Biochemist: The target is a stress-response A/B barrel domain-containing protein from Aspergillus.

Target sequence: MPVYHIALFKLKSDADPKSVRQWQDLAHAMVGKVPGLLELQAGPPVELTAPMAKGYDMGVVVLVDYVETLATFFTHPSHDEVHELYMQVCEQGSTIGYDIEF

Starting nanobody: QVQLQESGGGLVQPGGSLRLSCAASGSIDDSYLMGWYRQVPGKERELVATIHGDRPIIFADSARGRFTISRGNAKNTVYLQMNNLKPEDTAVYYCWSLNLLGDGVPTWGQGTQVTVSS

Folding the sequences together gives this model.
Amino acid sequence: MPVYHIALFKLKSDADPKSVRQWQDLAHAMVGKVPGLLELQAGPPVELTAPMAKGYDMGVVVLVDYVETLATFFTHPSHDEVHELYMQVCEQGSTIGYDIEF
Amino acid sequence: QVQLQESGGGLVQPGGSLRLSCAASGSIDDSYLMGWYRQVPGKERELVATIHGDRPIIFADSARGRFTISRGNAKNTVYLQMNNLKPEDTAVYYCWSLNLLGDGVPTWGQGTQVTVSS
Repeated sequence: MPVYHIALFKLKSDADPKSVRQWQDLAHAMVGKVPGLLELQAGPPVELTAPMAKGYDMGVVVLVDYVETLATFFTHPSHDEVHELYMQVCEQGSTIGYDIEF
Repeated sequence: QVQLQESGGGLVQPGGSLRLSCAASGSIDDSYLMGWYRQVPGKERELVATIHGDRPIIFADSARGRFTISRGNAKNTVYLQMNNLKPEDTAVYYCWSLNLLGDGVPTWGQGTQVTVSS
């Protein structure tokens, strides 16, 4: 059964916008490199509904073929640079993960 | 955050066996995924096996049927039993852990060399 892995992030107040852009770009680039990773989208809250984001600044939605593929996703070499940029730009400890199997 | 120490690597002839051990600095409960990667110099690392609790959940095709991943009784050690080793299994083997209560960021061990050669 496929899974949506949904993650919400708060940016650091001094996050470099170039690093945030690079983080998004590298995350998108994982598609086609990670076996079982079907789709990835990343972006800030849509303007119209931004108040509903409750202070979260970035959302990432990942579609994988099976829940076990998330272990591959998180440990894959292509995730290393994504992780480094995450550490630079995001508040630690406030990240929400919410996964939906369908 | 746990620290990981690998051991058990070495030189072995083709067809031989090795058992790699990964010791965590603290108890590893069901909030952790654990596993092994391997890397040949000049190539990207390859996932070998993943375990959650006592249940293996992923094996690389190259490892399927030859390797077994398991936990120690104290739940702070993960083992990779490698049988019928081939020259293609020569690599540095890294233990990793992922705390599901954390931010999706794995912790890696230092690596242990496995060399399969006559």

Structural biologist: Every structure and outcome here is computed; none is measured.

Biochemist: Numbering the nanobody sequentially, how do p.Thr50Ile and p.Asp103Ile alter its recognition of the target?

Structural biologist: Predicted recognition worsens, and no reliable pose emerges. Thr50 in CDR2 only grazes target Ala71, but Asp103 in CDR3 hydrogen-bonds to target Tyr86 and the Gly93 backbone. Isoleucine's side chain cannot make such bonds, which may explain the loss.

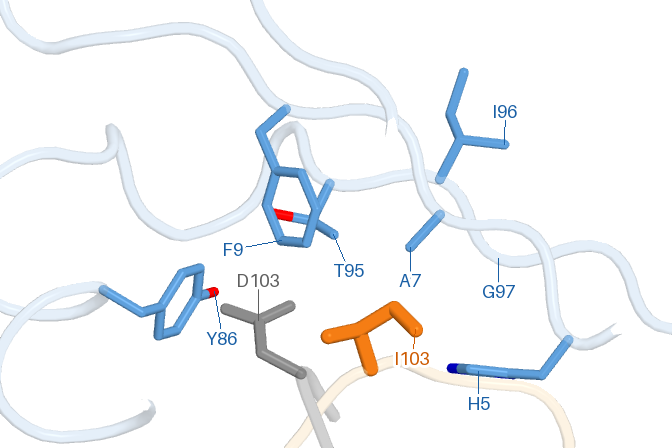
The p.Asp103Ile site near target Tyr86, with the old side chain gray, the new one orange and target residues blue. Here and below, any dashes link polar atoms that lie close in one sampled model; a bond that most other predictions lack is treated as absent in the text.

Biochemist: How would you describe the impact of p.Ile57Phe with p.Pro106Tyr?

Structural biologist: Negative, most likely. Phe57 in CDR2 keeps isoleucine's contact with target Glu68. In CDR3, Tyr106 trades proline's packing on target Thr75 for a hydrogen bond to Asp80 and contact with His83. Framework Tyr37 loses its hold on Thr75, perhaps outweighing new packing by binder Leu47 and Phe59.

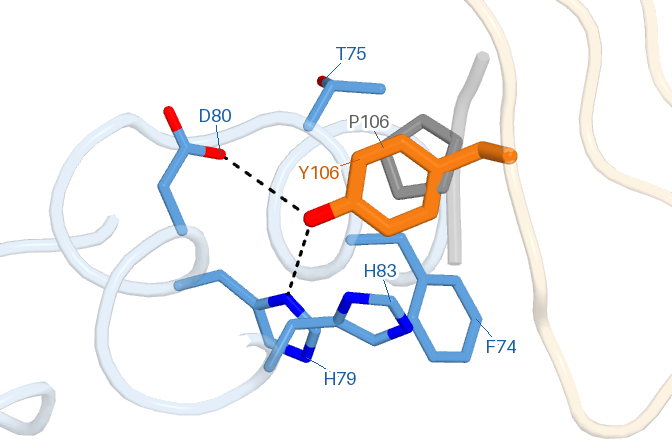
The p.Pro106Tyr site with target Thr75, Asp80 and His83.

Biochemist: Is p.Thr50Asn with p.Pro106Ser a gain, a loss or neutral?

Structural biologist: A large predicted loss, with no dependable pose. Small, polar serine lacks the ring that rests on target Thr75 and stiffens CDR3, though Asn50 may contribute.

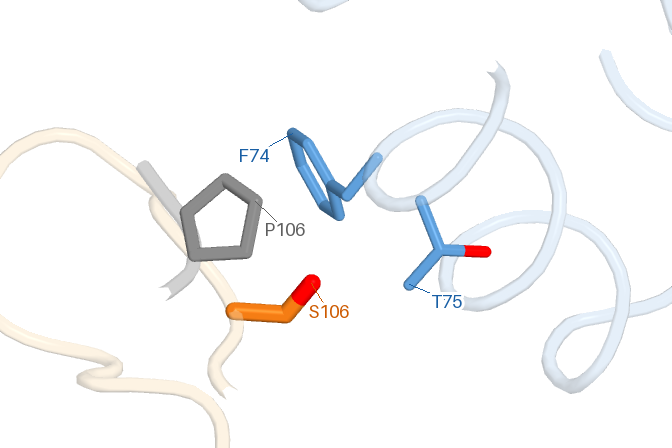
The p.Pro106Ser site with target Phe74 and Thr75.

Biochemist: Are p.Gly104Leu and p.Val105Pro expected to increase affinity?

Structural biologist: No, a decrease is expected, and the pose is uncertain. Gly104 skims target Phe74 and His79, while Val105 lies against His83 and Tyr86. Both replacements restrict the backbone and might distort CDR3.

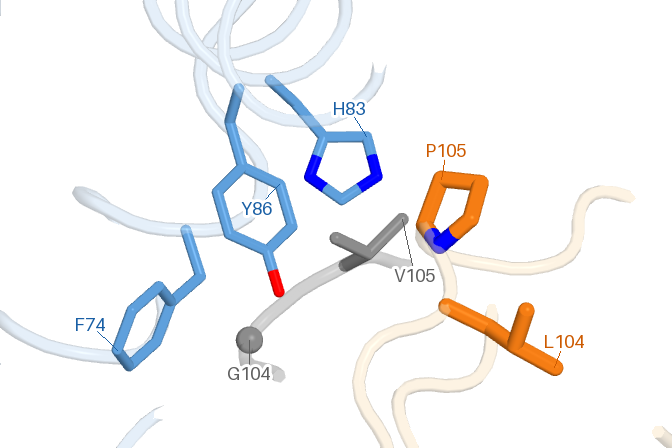
The p.Gly104Leu and p.Val105Pro sites with target Phe74, His83 and Tyr86.

Biochemist: If the binder carried p.Leu98Lys and p.Pro106Ala, would binding get stronger?

Structural biologist: No, modelled binding weakens sharply, leaving no trustworthy pose. Lysine brings a charge where CDR3's Leu98 meets the nonpolar ring of target Phe74, and alanine offers Thr75 less surface than proline. Either could be costly.

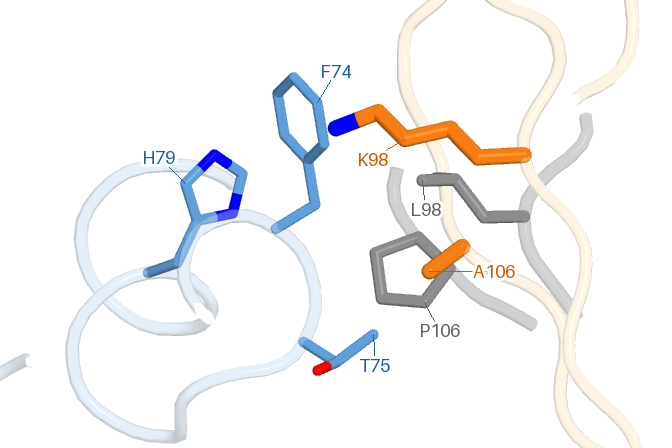
The p.Leu98Lys and p.Pro106Ala sites with target Phe74 and Thr75.

Biochemist: Do p.Leu33Tyr and p.Leu100Val weaken or strengthen the grip?

Structural biologist: They strengthen the predicted grip, and this becomes the running best. In CDR1, Tyr33 keeps leucine's contact with target Ala71 and also reaches Glu68. Binder Arg55 gains a salt bridge to Glu68 and Leu98 reaches Ala71, although Ile58 and Asp103 lose packing. Neither residue at binder position 100 touches the target steadily, so the broader ring is the likelier cause.

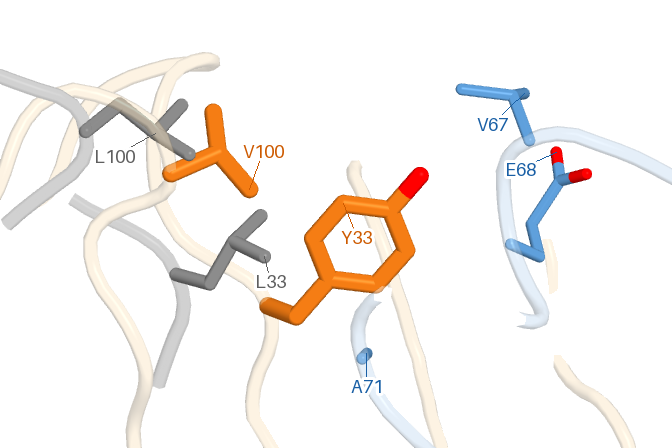
The p.Leu33Tyr and p.Leu100Val sites with target Val67, Glu68 and Ala71.

Biochemist: Building on that, how do p.Arg55Tyr and p.Ile57Asn alter recognition?

Structural biologist: Predicted recognition worsens greatly. Tyr55 loses the salt bridge to target Glu68, and Asn57 gives up packing there, merely brushing target Tyr66. Removing both CDR2 contacts with that glutamate probably loosens this edge.

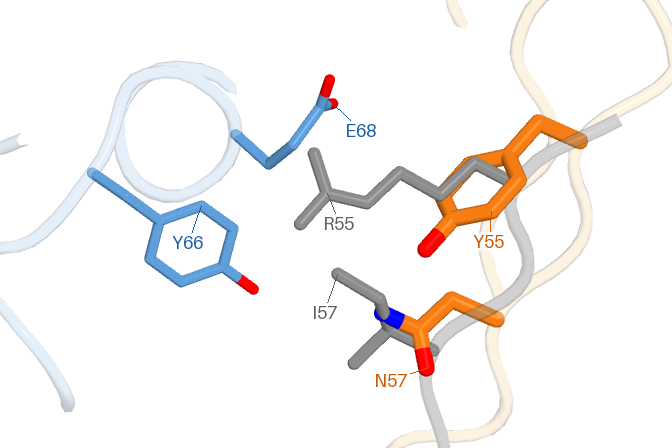
The p.Arg55Tyr and p.Ile57Asn sites with target Tyr66 and Glu68.

Biochemist: What is the impact of p.Trp96Tyr with p.Pro106Ala?

Structural biologist: Strongly negative, most likely, and no pose is convincing. Trp96 and Pro106 in CDR3 both press on target Thr75, so shrinking both may leave it poorly enclosed.

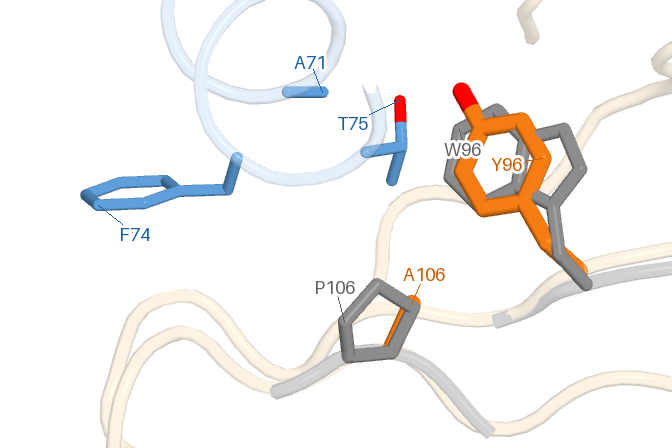
The p.Trp96Tyr and p.Pro106Ala sites with target Ala71, Phe74 and Thr75.

Biochemist: How would you label p.Ile57Val with p.Leu98Asp?

Structural biologist: A large predicted loss, without a reliable pose. Valine only trims the side chain touching target Glu68. Aspartate seems more damaging, placing a charge where leucine covers nonpolar Ala71 and Phe74.

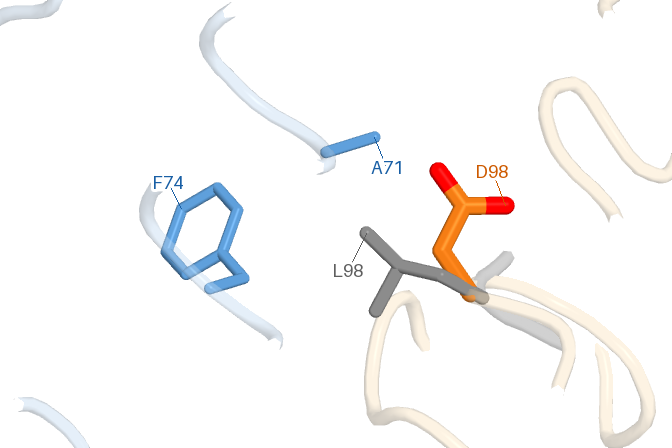
The p.Leu98Asp site with target Ala71 and Phe74, the variant overlaid on the earlier design's pose.

Biochemist: Should p.Tyr33Leu with p.Val105Lys increase affinity?

Structural biologist: No, a steep decrease is expected, and the pose is unresolved. The ring spanning target Glu68 and Ala71 goes, and a long, charged chain replaces valine against His83. The starting design docks with Leu33, so lysine probably adds to the harm.

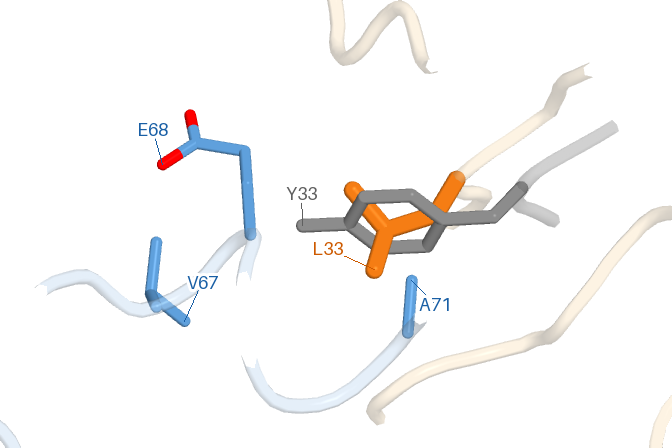
The p.Tyr33Leu site with target Val67, Glu68 and Ala71.

Biochemist: Would binding get stronger with p.Tyr33Phe and p.Phe59Tyr?

Structural biologist: Yes, in the prediction, and this step becomes the running best. Phe33 still covers target Glu68 and Ala71, so the hydroxyl seems dispensable. Tyr59 in CDR2 loses a faint contact with target Thr72, and binder Leu47 also leaves that residue. These contacts do not explain the gain.

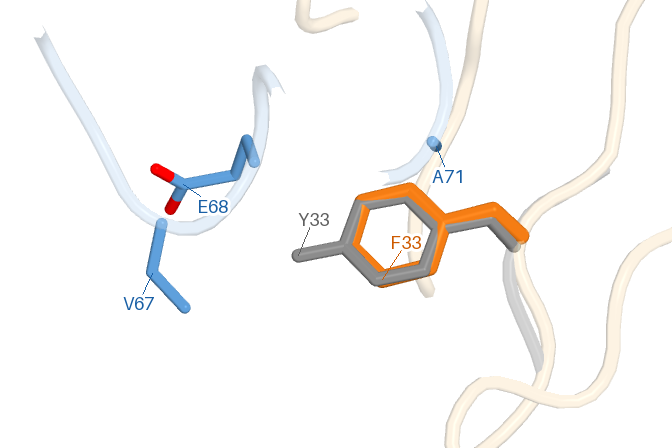
The p.Tyr33Phe site with target Val67, Glu68 and Ala71.

Biochemist: From there, do p.Phe33Ile and p.Gly104Val weaken or strengthen the grip?

Structural biologist: They weaken the modelled grip considerably. Ile33 retains target Ala71 but loses Glu68. Val104 now packs against target Phe74, and binder Trp108 against Thr75, apparently without making up for the missing ring.

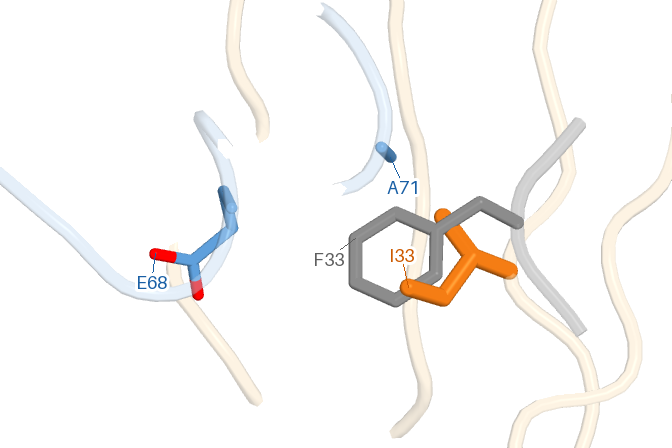
The p.Phe33Ile site with target Glu68 and Ala71.

Biochemist: How do p.Phe33Leu and p.Arg55Gly alter recognition?

Structural biologist: Predicted recognition is much worse, with no credible pose. Both the ring and the salt bridge at target Glu68 are removed, and glycine may also slacken CDR2.

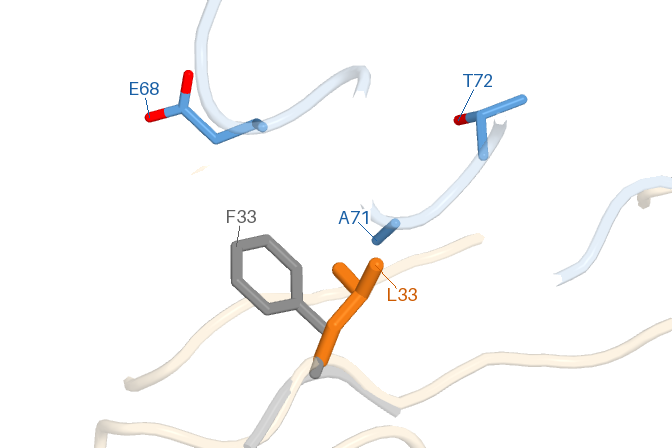
The p.Phe33Leu site with target Glu68, Ala71 and Thr72, the variant superposed on the earlier design's pose.

Biochemist: And the impact of p.Phe33Leu with p.Val105Arg?

Structural biologist: Very negative, most likely, and docking is uncertain. As with lysine, a long positive side chain may suit target His83 poorly, but both variants also lose the ring at binder position 33, so the causes remain entangled.

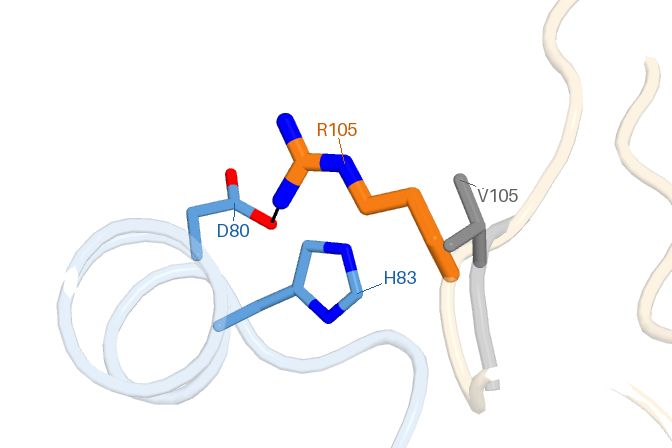
The p.Val105Arg site with target Asp80 and His83.

Biochemist: Gain, loss or neutral for p.Arg55Thr with p.Gly104Arg?

Structural biologist: Neutral in the prediction, so the running best stays. Thr55 loses the salt bridge to target Glu68, while Arg104 packs on target Phe74 and forms one with Asp99. The changes may cancel, or neither may matter much.

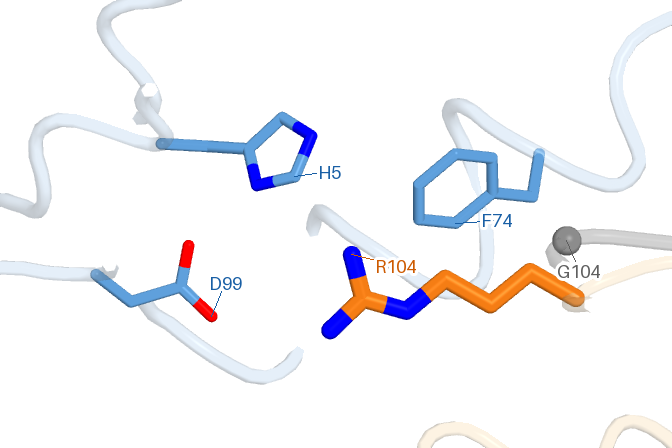
The p.Gly104Arg site with target His5, Phe74 and Asp99.

Biochemist: Is affinity expected to rise with p.Phe33Tyr and p.Leu98Val?

Structural biologist: No, a decrease is expected. Tyr33 keeps both of phenylalanine's contacts, whereas the shorter Val98 holds target Phe74 but loses Ala71. That lost reach may be the cost, despite binder Trp108 gaining Thr75, though the restored hydroxyl could also count.

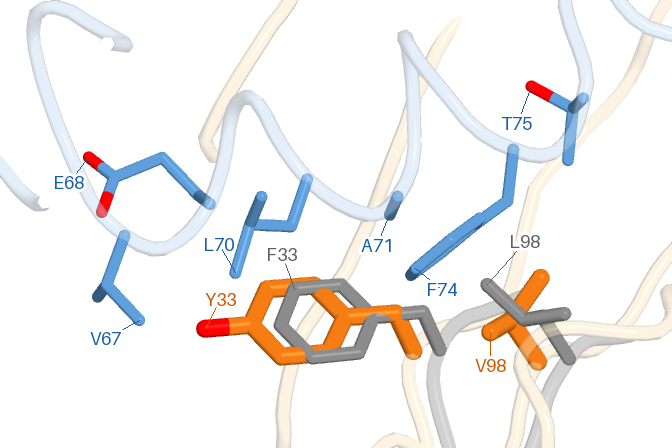
The p.Phe33Tyr and p.Leu98Val sites with target Glu68, Ala71 and Phe74.

Biochemist: Would p.Phe33Trp and p.Pro106Leu make binding stronger?

Structural biologist: No, predicted binding falls markedly, and no pose is secure. Tryptophan may be too bulky beside target Glu68 and Ala71, while leucine, though nonpolar, lacks proline's rigid shape at Thr75.

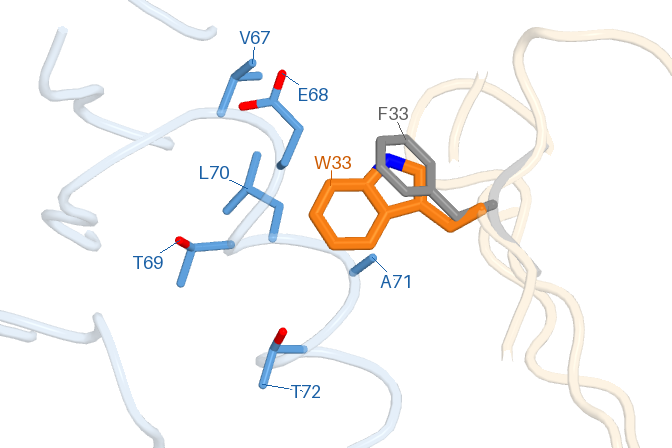
The p.Phe33Trp site with target Glu68, Ala71 and Thr72, the variant placed on the earlier design's pose.

Biochemist: Do p.Phe33Arg and p.Pro106Ser weaken or strengthen the grip?

Structural biologist: They greatly weaken the predicted grip, with no reliable pose. Arginine could in principle pair with target Glu68, but it replaces the ring covering Ala71. Ser106 appears in an earlier large loss too, so arginine cannot be judged alone.

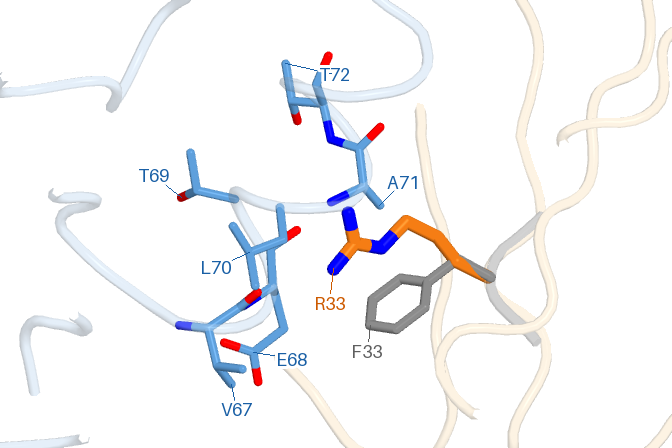
The p.Phe33Arg site with target Glu68, Ala71 and Thr72, the variant overlaid on the earlier design's pose.

Biochemist: Which design is best overall?

Structural biologist: The one carrying p.Leu33Phe, p.Phe59Tyr and p.Leu100Val. Its predicted binding is far better than the start's, with a moderately confident interface.

Final nanobody: QVQLQESGGGLVQPGGSLRLSCAASGSIDDSYFMGWYRQVPGKERELVATIHGDRPIIYADSARGRFTISRGNAKNTVYLQMNNLKPEDTAVYYCWSLNVLGDGVPTWGQGTQVTVSS

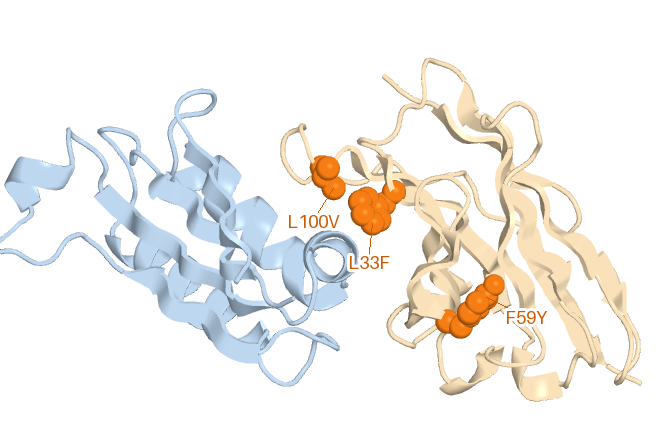
The final complex, with the target pale blue, the binder pale orange and side chains differing from the start as orange spheres.

Biochemist: What does this target want from a binder?

Structural biologist: The predictions favor close packing along its helical surface, centered on Thr75. Binder Trp96 and Pro106 enclose that residue, while framework Tyr37 and Arg45 supply hydrogen bonds. Arg45 also pairs with target Asp80 and, with binder Glu44, rests on Pro77, though these framework positions are never varied.

Target Glu68 and Ala71 appear to suit a single aromatic ring at binder position 33, supported at Glu68 by Ile57 and Arg55, whose salt bridge may be replaceable. Leucine at binder position 98 spans target Ala71 and Phe74, and compact valine at 105 meets His83.

Since mutations come in pairs, individual effects remain inferences. Still, the predictions argue against replacing Pro106, putting charges at 98 or 105, shortening Leu98, straying from phenylalanine or tyrosine at 33, or stripping several contacts from target Glu68 at once.